Shaping a nanobody against a Helicobacter methyltransferase

How does a binder grip a surface where small helical residues lie beside hydrophobic side chains, acidic groups and a loop? It has to cover the nonpolar parts closely while leaving each polar group access to water or a new partner. Here that surface belongs to methylated-DNA--protein-cysteine methyltransferase from an unclassified Helicobacter, and the binder is a nanobody of 118 residues.

Target sequence: MHHYFMPTPAGFVIPYIHIIASETGIKSVLLAHQKHLEENPNDLTMACAEALGGYFAGQVFSFDLPLEDEGTPFQKQVWGTLRKIGFGETWSYQDTARAMGLPKHSRAVGGANNKNPILIITPCHRVIGSDGRLVGYGGGIEVKKWLLEHEKKILGLRR

Starting nanobody: QVQLQESGGGLVQAGGSLRLSCAASAAIFRVSSMGWYRQAPGKERAAAAAALIFRSGAAADSVKGRFTISRDNAKNTVYLQMNSLKPEDTAVYYCAAIDLSGPFEAYWGQGTQVTVSS

In silico complex, binder last:
Amino acid sequence: MHHYFMPTPAGFVIPYIHIIASETGIKSVLLAHQKHLEENPNDLTMACAEALGGYFAGQVFSFDLPLEDEGTPFQKQVWGTLRKIGFGETWSYQDTARAMGLPKHSRAVGGANNKNPILIITPCHRVIGSDGRLVGYGGGIEVKKWLLEHEKKILGLRR
Amino acid sequence: QVQLQESGGGLVQAGGSLRLSCAASAAIFRVSSMGWYRQAPGKERAAAAAALIFRSGAAADSVKGRFTISRDNAKNTVYLQMNSLKPEDTAVYYCAAIDLSGPFEAYWGQGTQVTVSS
Repeated sequence: MHHYFMPTPAGFVIPYIHIIASETGIKSVLLAHQKHLEENPNDLTMACAEALGGYFAGQVFSFDLPLEDEGTPFQKQVWGTLRKIGFGETWSYQDTARAMGLPKHSRAVGGANNKNPILIITPCHRVIGSDGRLVGYGGGIEVKKWLLEHEKKILGLRR
Repeated sequence: QVQLQESGGGLVQAGGSLRLSCAASAAIFRVSSMGWYRQAPGKERAAAAAALIFRSGAAADSVKGRFTISRDNAKNTVYLQMNSLKPEDTAVYYCAAIDLSGPFEAYWGQGTQVTVSS
């Protein structure tokens, strides 16, 4: 396994993003309060860090990286569906369940959304409550809010 | 202030090759992700910019297998090797630096014209 820590943007609450990759794919992108492991980067951790840097800089809007997220078949189906939600767009939990062909499973979708191992690249922050409320996020509600506001700001600059 | 300088553009026949260079200051080179972007004729860079090529060697699908990125740390320079060029590769090519230490500001060079004739 290869490890790399990159800093987060100003105002992001948690200071690091911890990237884990195998030789063939990205396994994890999560937040970290400190560099608790020795770094051992590879080409994939660095490509991921560069893509995330581009996202924060407002230059990258979608990701084309090999992913090796581990989970149940249902969880992986949810995460694959989340990747269809575009930059600056939001879906409800019900929208997500409907897009999967499982319209009665919105609560279970919320559970899988909260277990997302690859933050930002699998855009779990783009799923919100049907009333617009921010509910549950593996990186914390403040991070989810920051990401949504970032995407709105960048879209406004592109107009 | 941060400075990026592209060079190596020009006119080339389809099937040909070009090597673009981007020199950066040592300060920027040390902490930034350096990459190549292009803007096709008649398009605004912001509207038509594709974040297509990463300095880590990963490339966007549209140029995968044809374009490669390399770097020379001693010269604070990144290169774009473009092979098997096609008329649709005609564009202004920009070097960009994104400061990975935060605040994640993007800095752009002036661009270099690449024209591929059929």

All structures and outcomes here are computed predictions, untested by experiment. Residues are numbered sequentially along each chain, without an antibody numbering scheme. Each step makes one or more swaps in the template, meaning the best binder so far.

At the start, the binder's CDR3 loop sets F104 against target M6, T8, P9, G53, F56 and A57, I98 against target G53, and L100 against target E50. Binder S33 in CDR1 and F54 in CDR2 also meet target E50, while framework W108 rests on target Q59.

Step 1. Is binding diminished in the S56T+F104I variant?

Prediction: Yes, greatly. In the template, binder S56 in CDR2 lies against target A47 and binder F104 covers a broad patch, but the variant cannot be placed reliably. Losing the flat ring is a plausible cause, though the two swaps cannot be separated.

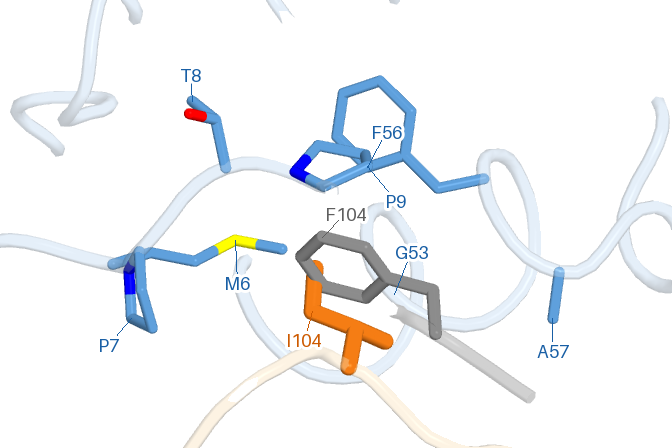
F104I beside target M6, P9, F56 and A57, with the old side chain gray, the new one orange and target residues blue. Throughout, dashed lines are the polar contacts of just the one model drawn; only those that persist from model to model count as bonds in the text.

Step 2. If S101R were the only difference from the template, would binding remain the same?

Prediction: No, it would increase, and R101 is carried forward. Serine and arginine at this CDR3 position both merely graze target P7. The binder shifts, however: its Y37 meets target Q59, its F54 meets target V60, and its F104 leaves target T8. Binder D61 also moves away from the like charge of target D64, so the benefit may be indirect.

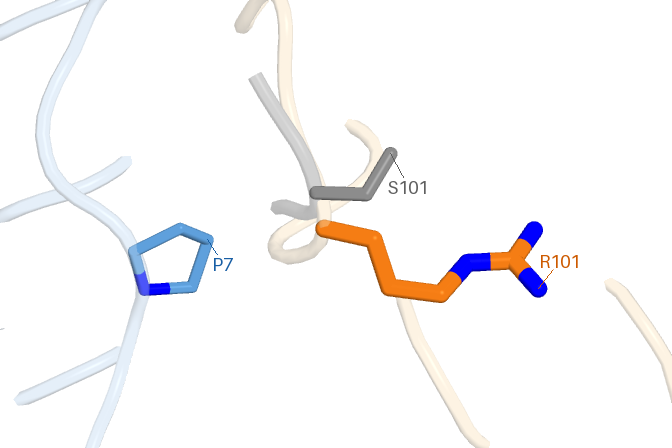
S101R beside target P7.

Step 3. What does R101Y do to the strength of the complex?

Prediction: It weakens it severely, so arginine stays. A glancing contact with target P7 gives way to a complex with no dependable arrangement. So slight a contact does not explain so large a loss.

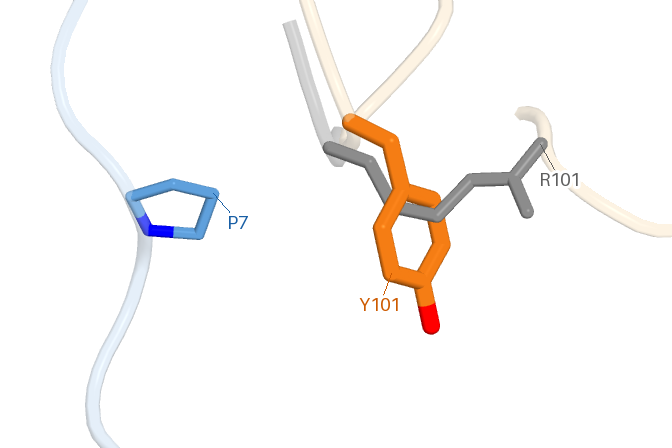
R101Y beside target P7.

Step 4. Does the S32L+S33N variant bind more tightly than the template?

Prediction: No, binding is much weaker, and both swaps are dropped. In CDR1, L32 loses the faint touch that serine makes with target E50. Binder N33, like S33, lies against target E50 and hydrogen bonds to its backbone, and binder F104 regains target T8. These small changes leave the loss unexplained.

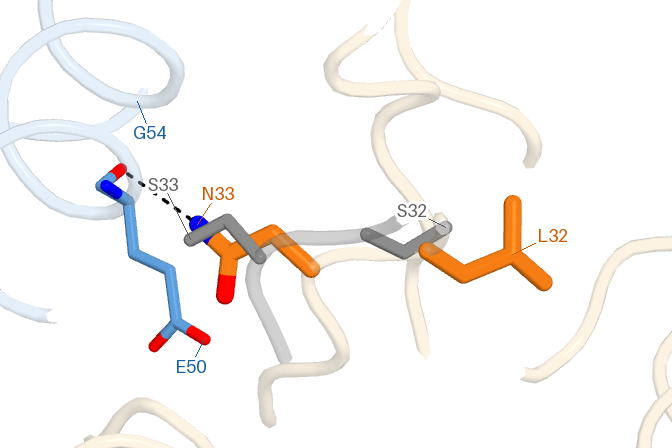
S32L+S33N with target E50 and G54.

Step 5. Does R55K+G57E favour or disfavour binding?

Prediction: It strongly disfavours binding, and the template stands. In CDR2, R55 brushes target E50, whereas K55 brushes target D43. Binder E57 loses glycine's light contact with target D64, and the binder shifts, taking its F54 off target V60. Adding a carboxylate near an acidic stretch may contribute, but neither swap is tested alone.

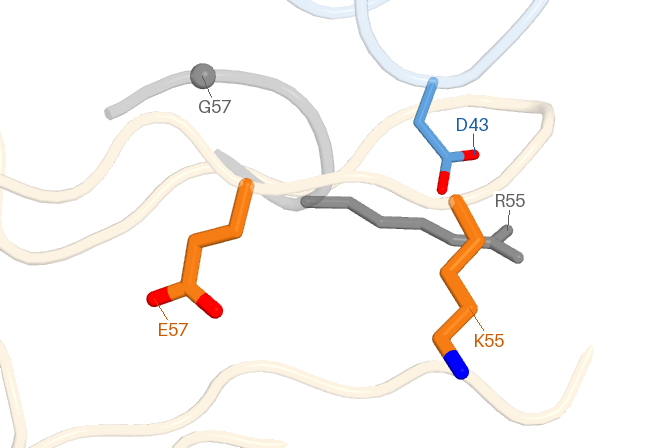
R55K+G57E near target D43, with the old binder laid onto the new pose.

Step 6. Judge the L100A variant: does binding drop?

Prediction: Yes, steeply, so leucine is kept. Binder L100 rests on target A49 and E50, and with alanine no convincing complex emerges. A methyl group is probably too short to cover that part of the helix.

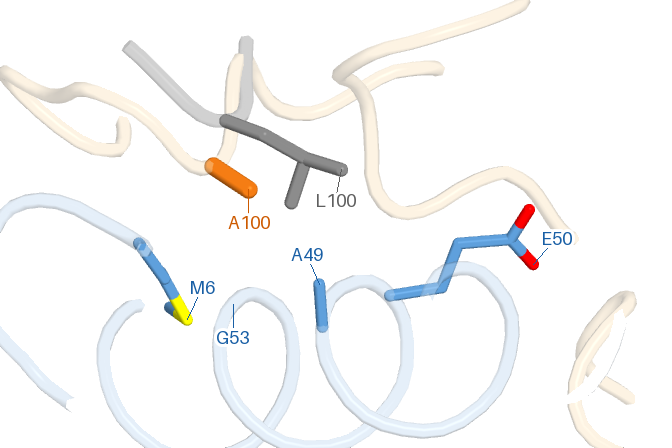
L100A with target M6, A49, E50 and G53.

Step 7. Is binding diminished in the A50M variant?

Prediction: Yes, greatly, and the swap is discarded. Binder A50 in CDR2 sits against target F61, while methionine finds no lasting contact. The longer, flexible chain may not fit where the methyl group does.

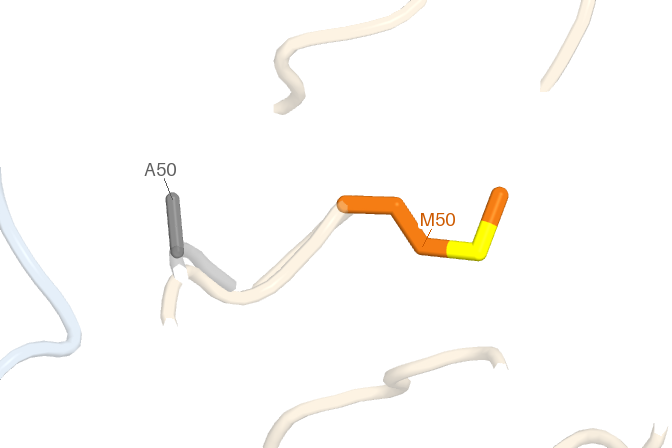
A50M, with the old binder laid onto the new pose and no target residue close enough to draw.

Step 8. If L100D were the only change, would binding remain the same?

Prediction: No, it would fall sharply, so leucine stays. The variant has no reliable placement. Aspartate would replace a nonpolar contact on target A49 and E50 with a negative charge beside that glutamate, which probably repels it.

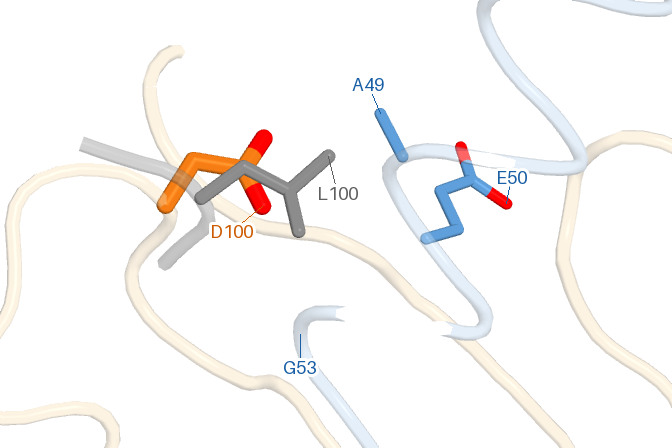
L100D with target A49, E50 and G53.

Step 9. What does A50Y+G102L do to the strength of the complex?

Prediction: It weakens it greatly, and neither swap is kept. Binder A50 contacts target F61, and G102 in CDR3 skims target P7. With both enlarged, the binder's position becomes uncertain. Either crowding or the loss of glycine's backbone freedom could be responsible.

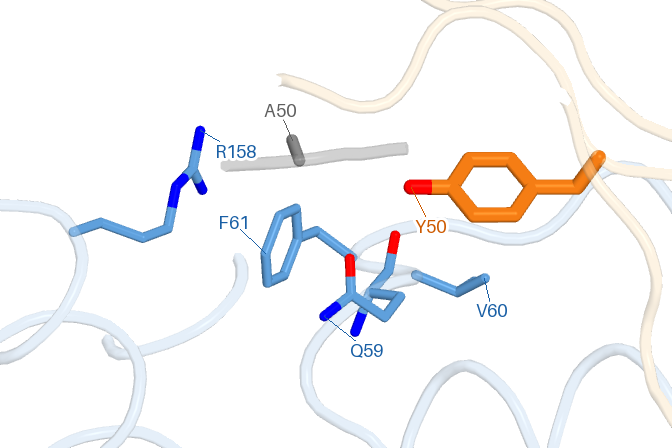
A50Y laid onto the earlier pose, with target Q59, V60, F61 and R158.

Step 10. Does the F104N variant bind more tightly than the template?

Prediction: No, binding is far weaker, and the template is unchanged. The ring of binder F104 spans target M6, P7, P9, G53, F56 and A57, whereas the asparagine variant finds no clear seat. A small polar amide seems a poor cover for this largely nonpolar patch.

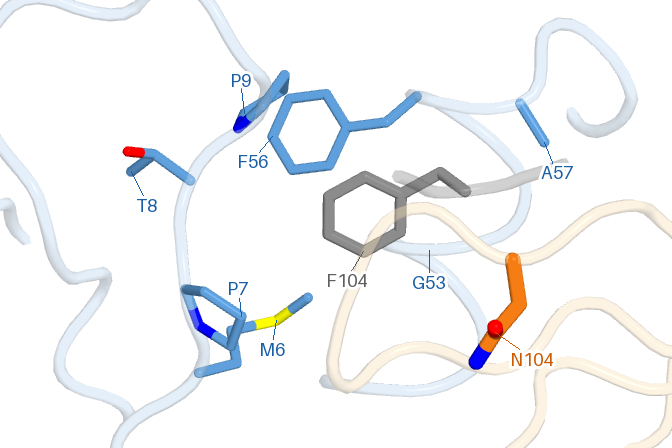
F104N laid onto the earlier pose, with target M6, P9, F56 and A57.

Step 11. Does L100N+F104Y favour or disfavour binding?

Prediction: It strongly disfavours binding, and the pair is rejected. Binder N100 gives up leucine's hold on target A49 and E50 and only grazes target P7. Binder Y104 keeps the ring's contacts, adds target T8, and hydrogen bonds to the backbone of target P7 and A57. The binder also shifts, bringing its F54 onto target E50. Extra contacts alone do not ensure a better design.

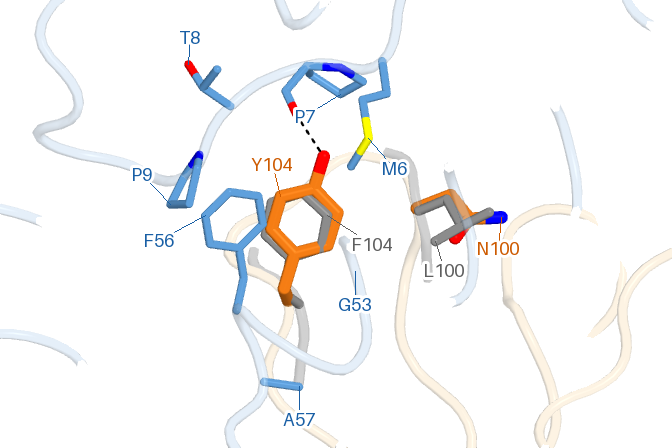
L100N+F104Y with target M6, P7, F56 and A57.

Step 12. Judge F104Y alone: does binding drop?

Prediction: No, it climbs, and Y104 joins the template. Tyrosine loses target P9 but still covers target M6, P7, G53, F56 and A57, and it adds a hydrogen bond to the backbone of P7. It probably helps by giving the ring a polar anchor. This points to L100N as the liability in step 11.

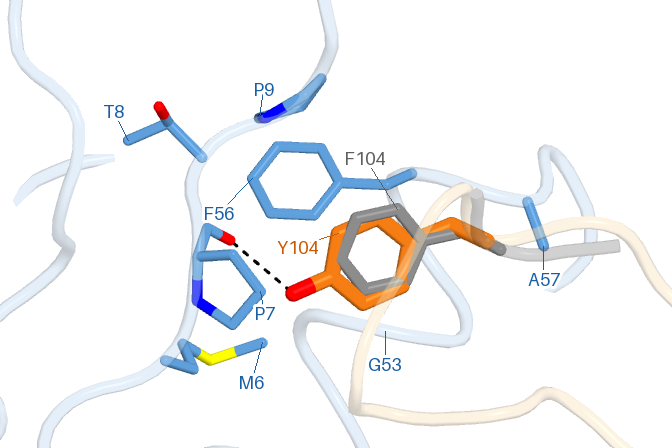
F104Y with target M6, P7, G53, F56 and A57.

Step 13. Is binding diminished in the I98E variant?

Prediction: Yes, severely, so isoleucine remains. Binder I98 lies over target G53 and A57, and the variant cannot be positioned with confidence. These small residues offer no countercharge, so burying a carboxylate against them is likely to be costly.

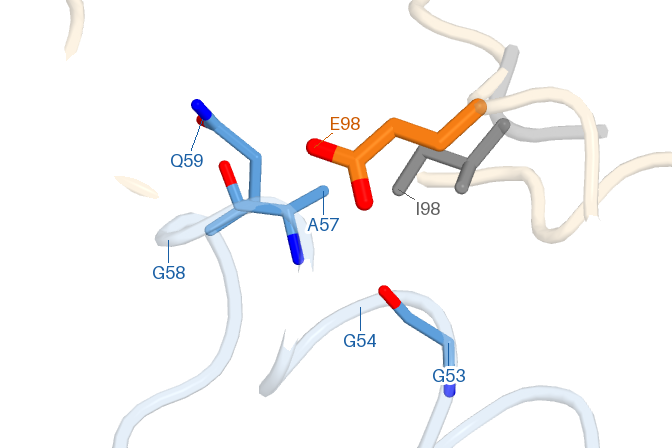
I98E laid onto the earlier pose, with target G53, G54, A57, G58 and Q59.

Step 14. If R101E were the only change, would binding remain the same?

Prediction: No, it would decrease greatly, and R101 is retained. Glutamate brushes target P7 just as arginine does, though the binder shifts. Charge reversal may be unwelcome at a site with several acidic residues, but neutral tyrosine also fares badly, so repulsion cannot be the whole account.

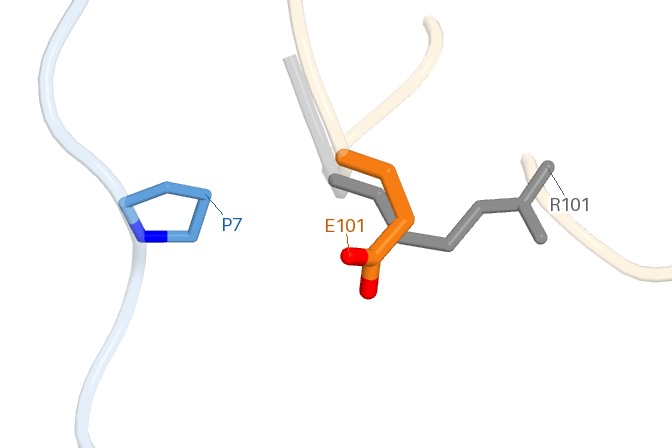
R101E beside target P7.

Step 15. What does A50P+S56G do to the strength of the complex?

Prediction: It strengthens it greatly, and both swaps are carried forward. Binder A50 has no stable contact in this template, while P50 meets target F61. Binder G56 trades serine's contact with target A47 for a backbone-to-backbone hydrogen bond with target D64. Binder A51 forms another with target Q59, which binder F54 now touches too. Meanwhile, binder Y37 leaves target Q59, and binder Y104 no longer presses against target P7. CDR2 appears to settle along the target loop, though this step alone cannot say which swap is responsible.

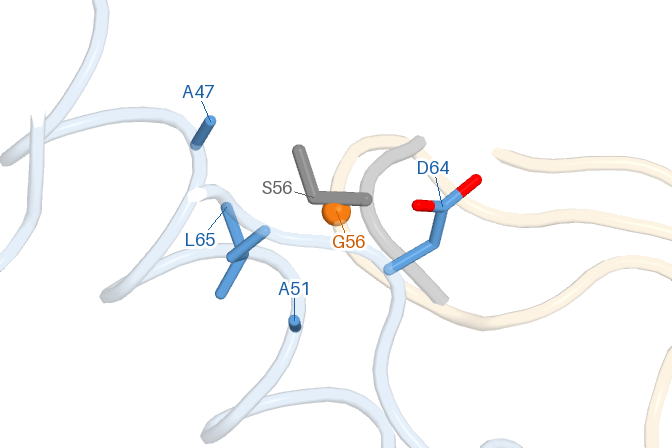
S56G with target A47, A51, D64 and L65.

Step 16. Does the S33N+A58V variant bind more tightly than the template?

Prediction: No, binding is much weaker, and the template stands. Binder N33 preserves serine's interactions with target E50. In CDR2, V58 keeps alanine's backbone hydrogen bond and contact with target S62 and adds target F63, while binder I98 gains target Q59. The contacts do not explain the loss. S33N also features in step 4, which makes it a suspect without isolating it.

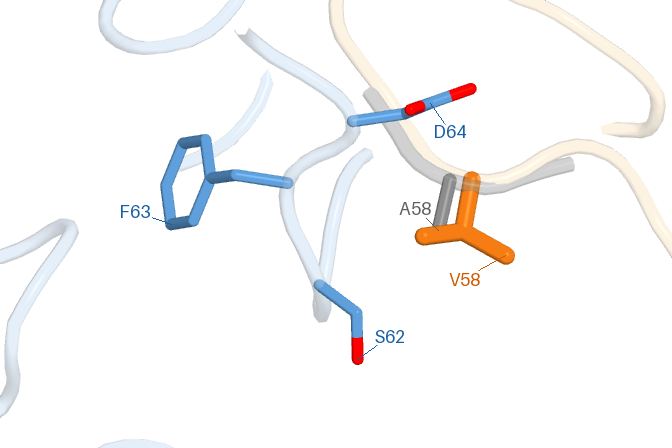
A58V with target S62, F63 and D64.

Step 17. Does P50A favour or disfavour binding?

Prediction: It does neither to any notable degree, so P50 stays. Alanine rests on target F61 as proline does. Since proline can be removed at little cost, S56G probably supplies most of the gain in step 15, perhaps because glycine lets the backbone turn toward target D64.

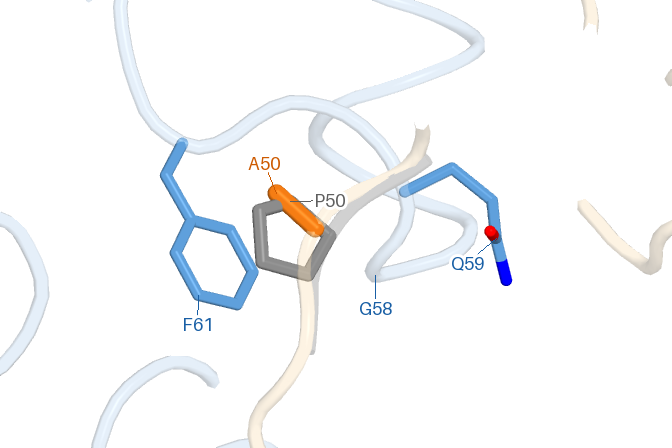
P50A with target G58, Q59 and F61.

The best design overall comes from step 15. It carries A50P+S56G+S101R+F104Y and is predicted to bind far better than the start.

Final nanobody: QVQLQESGGGLVQAGGSLRLSCAASAAIFRVSSMGWYRQAPGKERAAAAPALIFRGGAAADSVKGRFTISRDNAKNTVYLQMNSLKPEDTAVYYCAAIDLRGPYEAYWGQGTQVTVSS

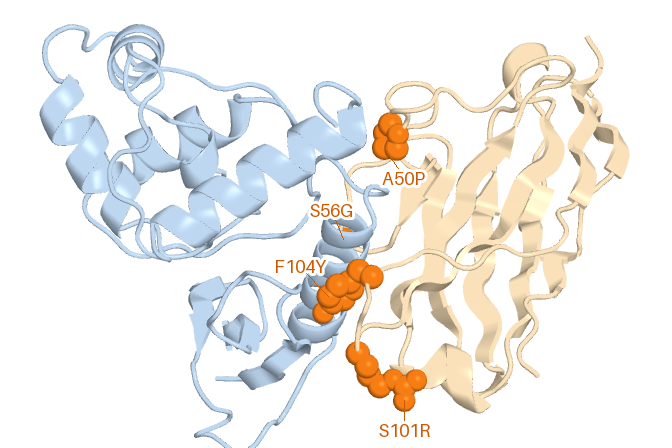
The whole final complex, with the target pale blue, the binder pale orange and side chains that differ from the start as orange spheres.

What does this target want from a binder? In CDR3, the predictions favour hydrophobic I98 and L100 against the target helix, and an aromatic ring at 104 over target M6, G53, F56 and A57, preferably tyrosine with its hydrogen bond to target P7. Arginine is the best residue tried at binder position 101, although its direct contact does not show why.

In CDR2, they favour glycine at 56 and a compact alanine or proline at 50, with binder A51, G56 and A58 bonding backbone to backbone with target Q59, D64 and S62, respectively. In the final model, target E50 also receives a backbone hydrogen bond from binder S33 and salt bridges from binder R55 and R71, none of them tested singly.

On the binder, the predictions argue against acidic residues at 98, 100 or 101, a short or polar side chain at 100, tyrosine at 101, loss of the ring at 104, and bulk at 50.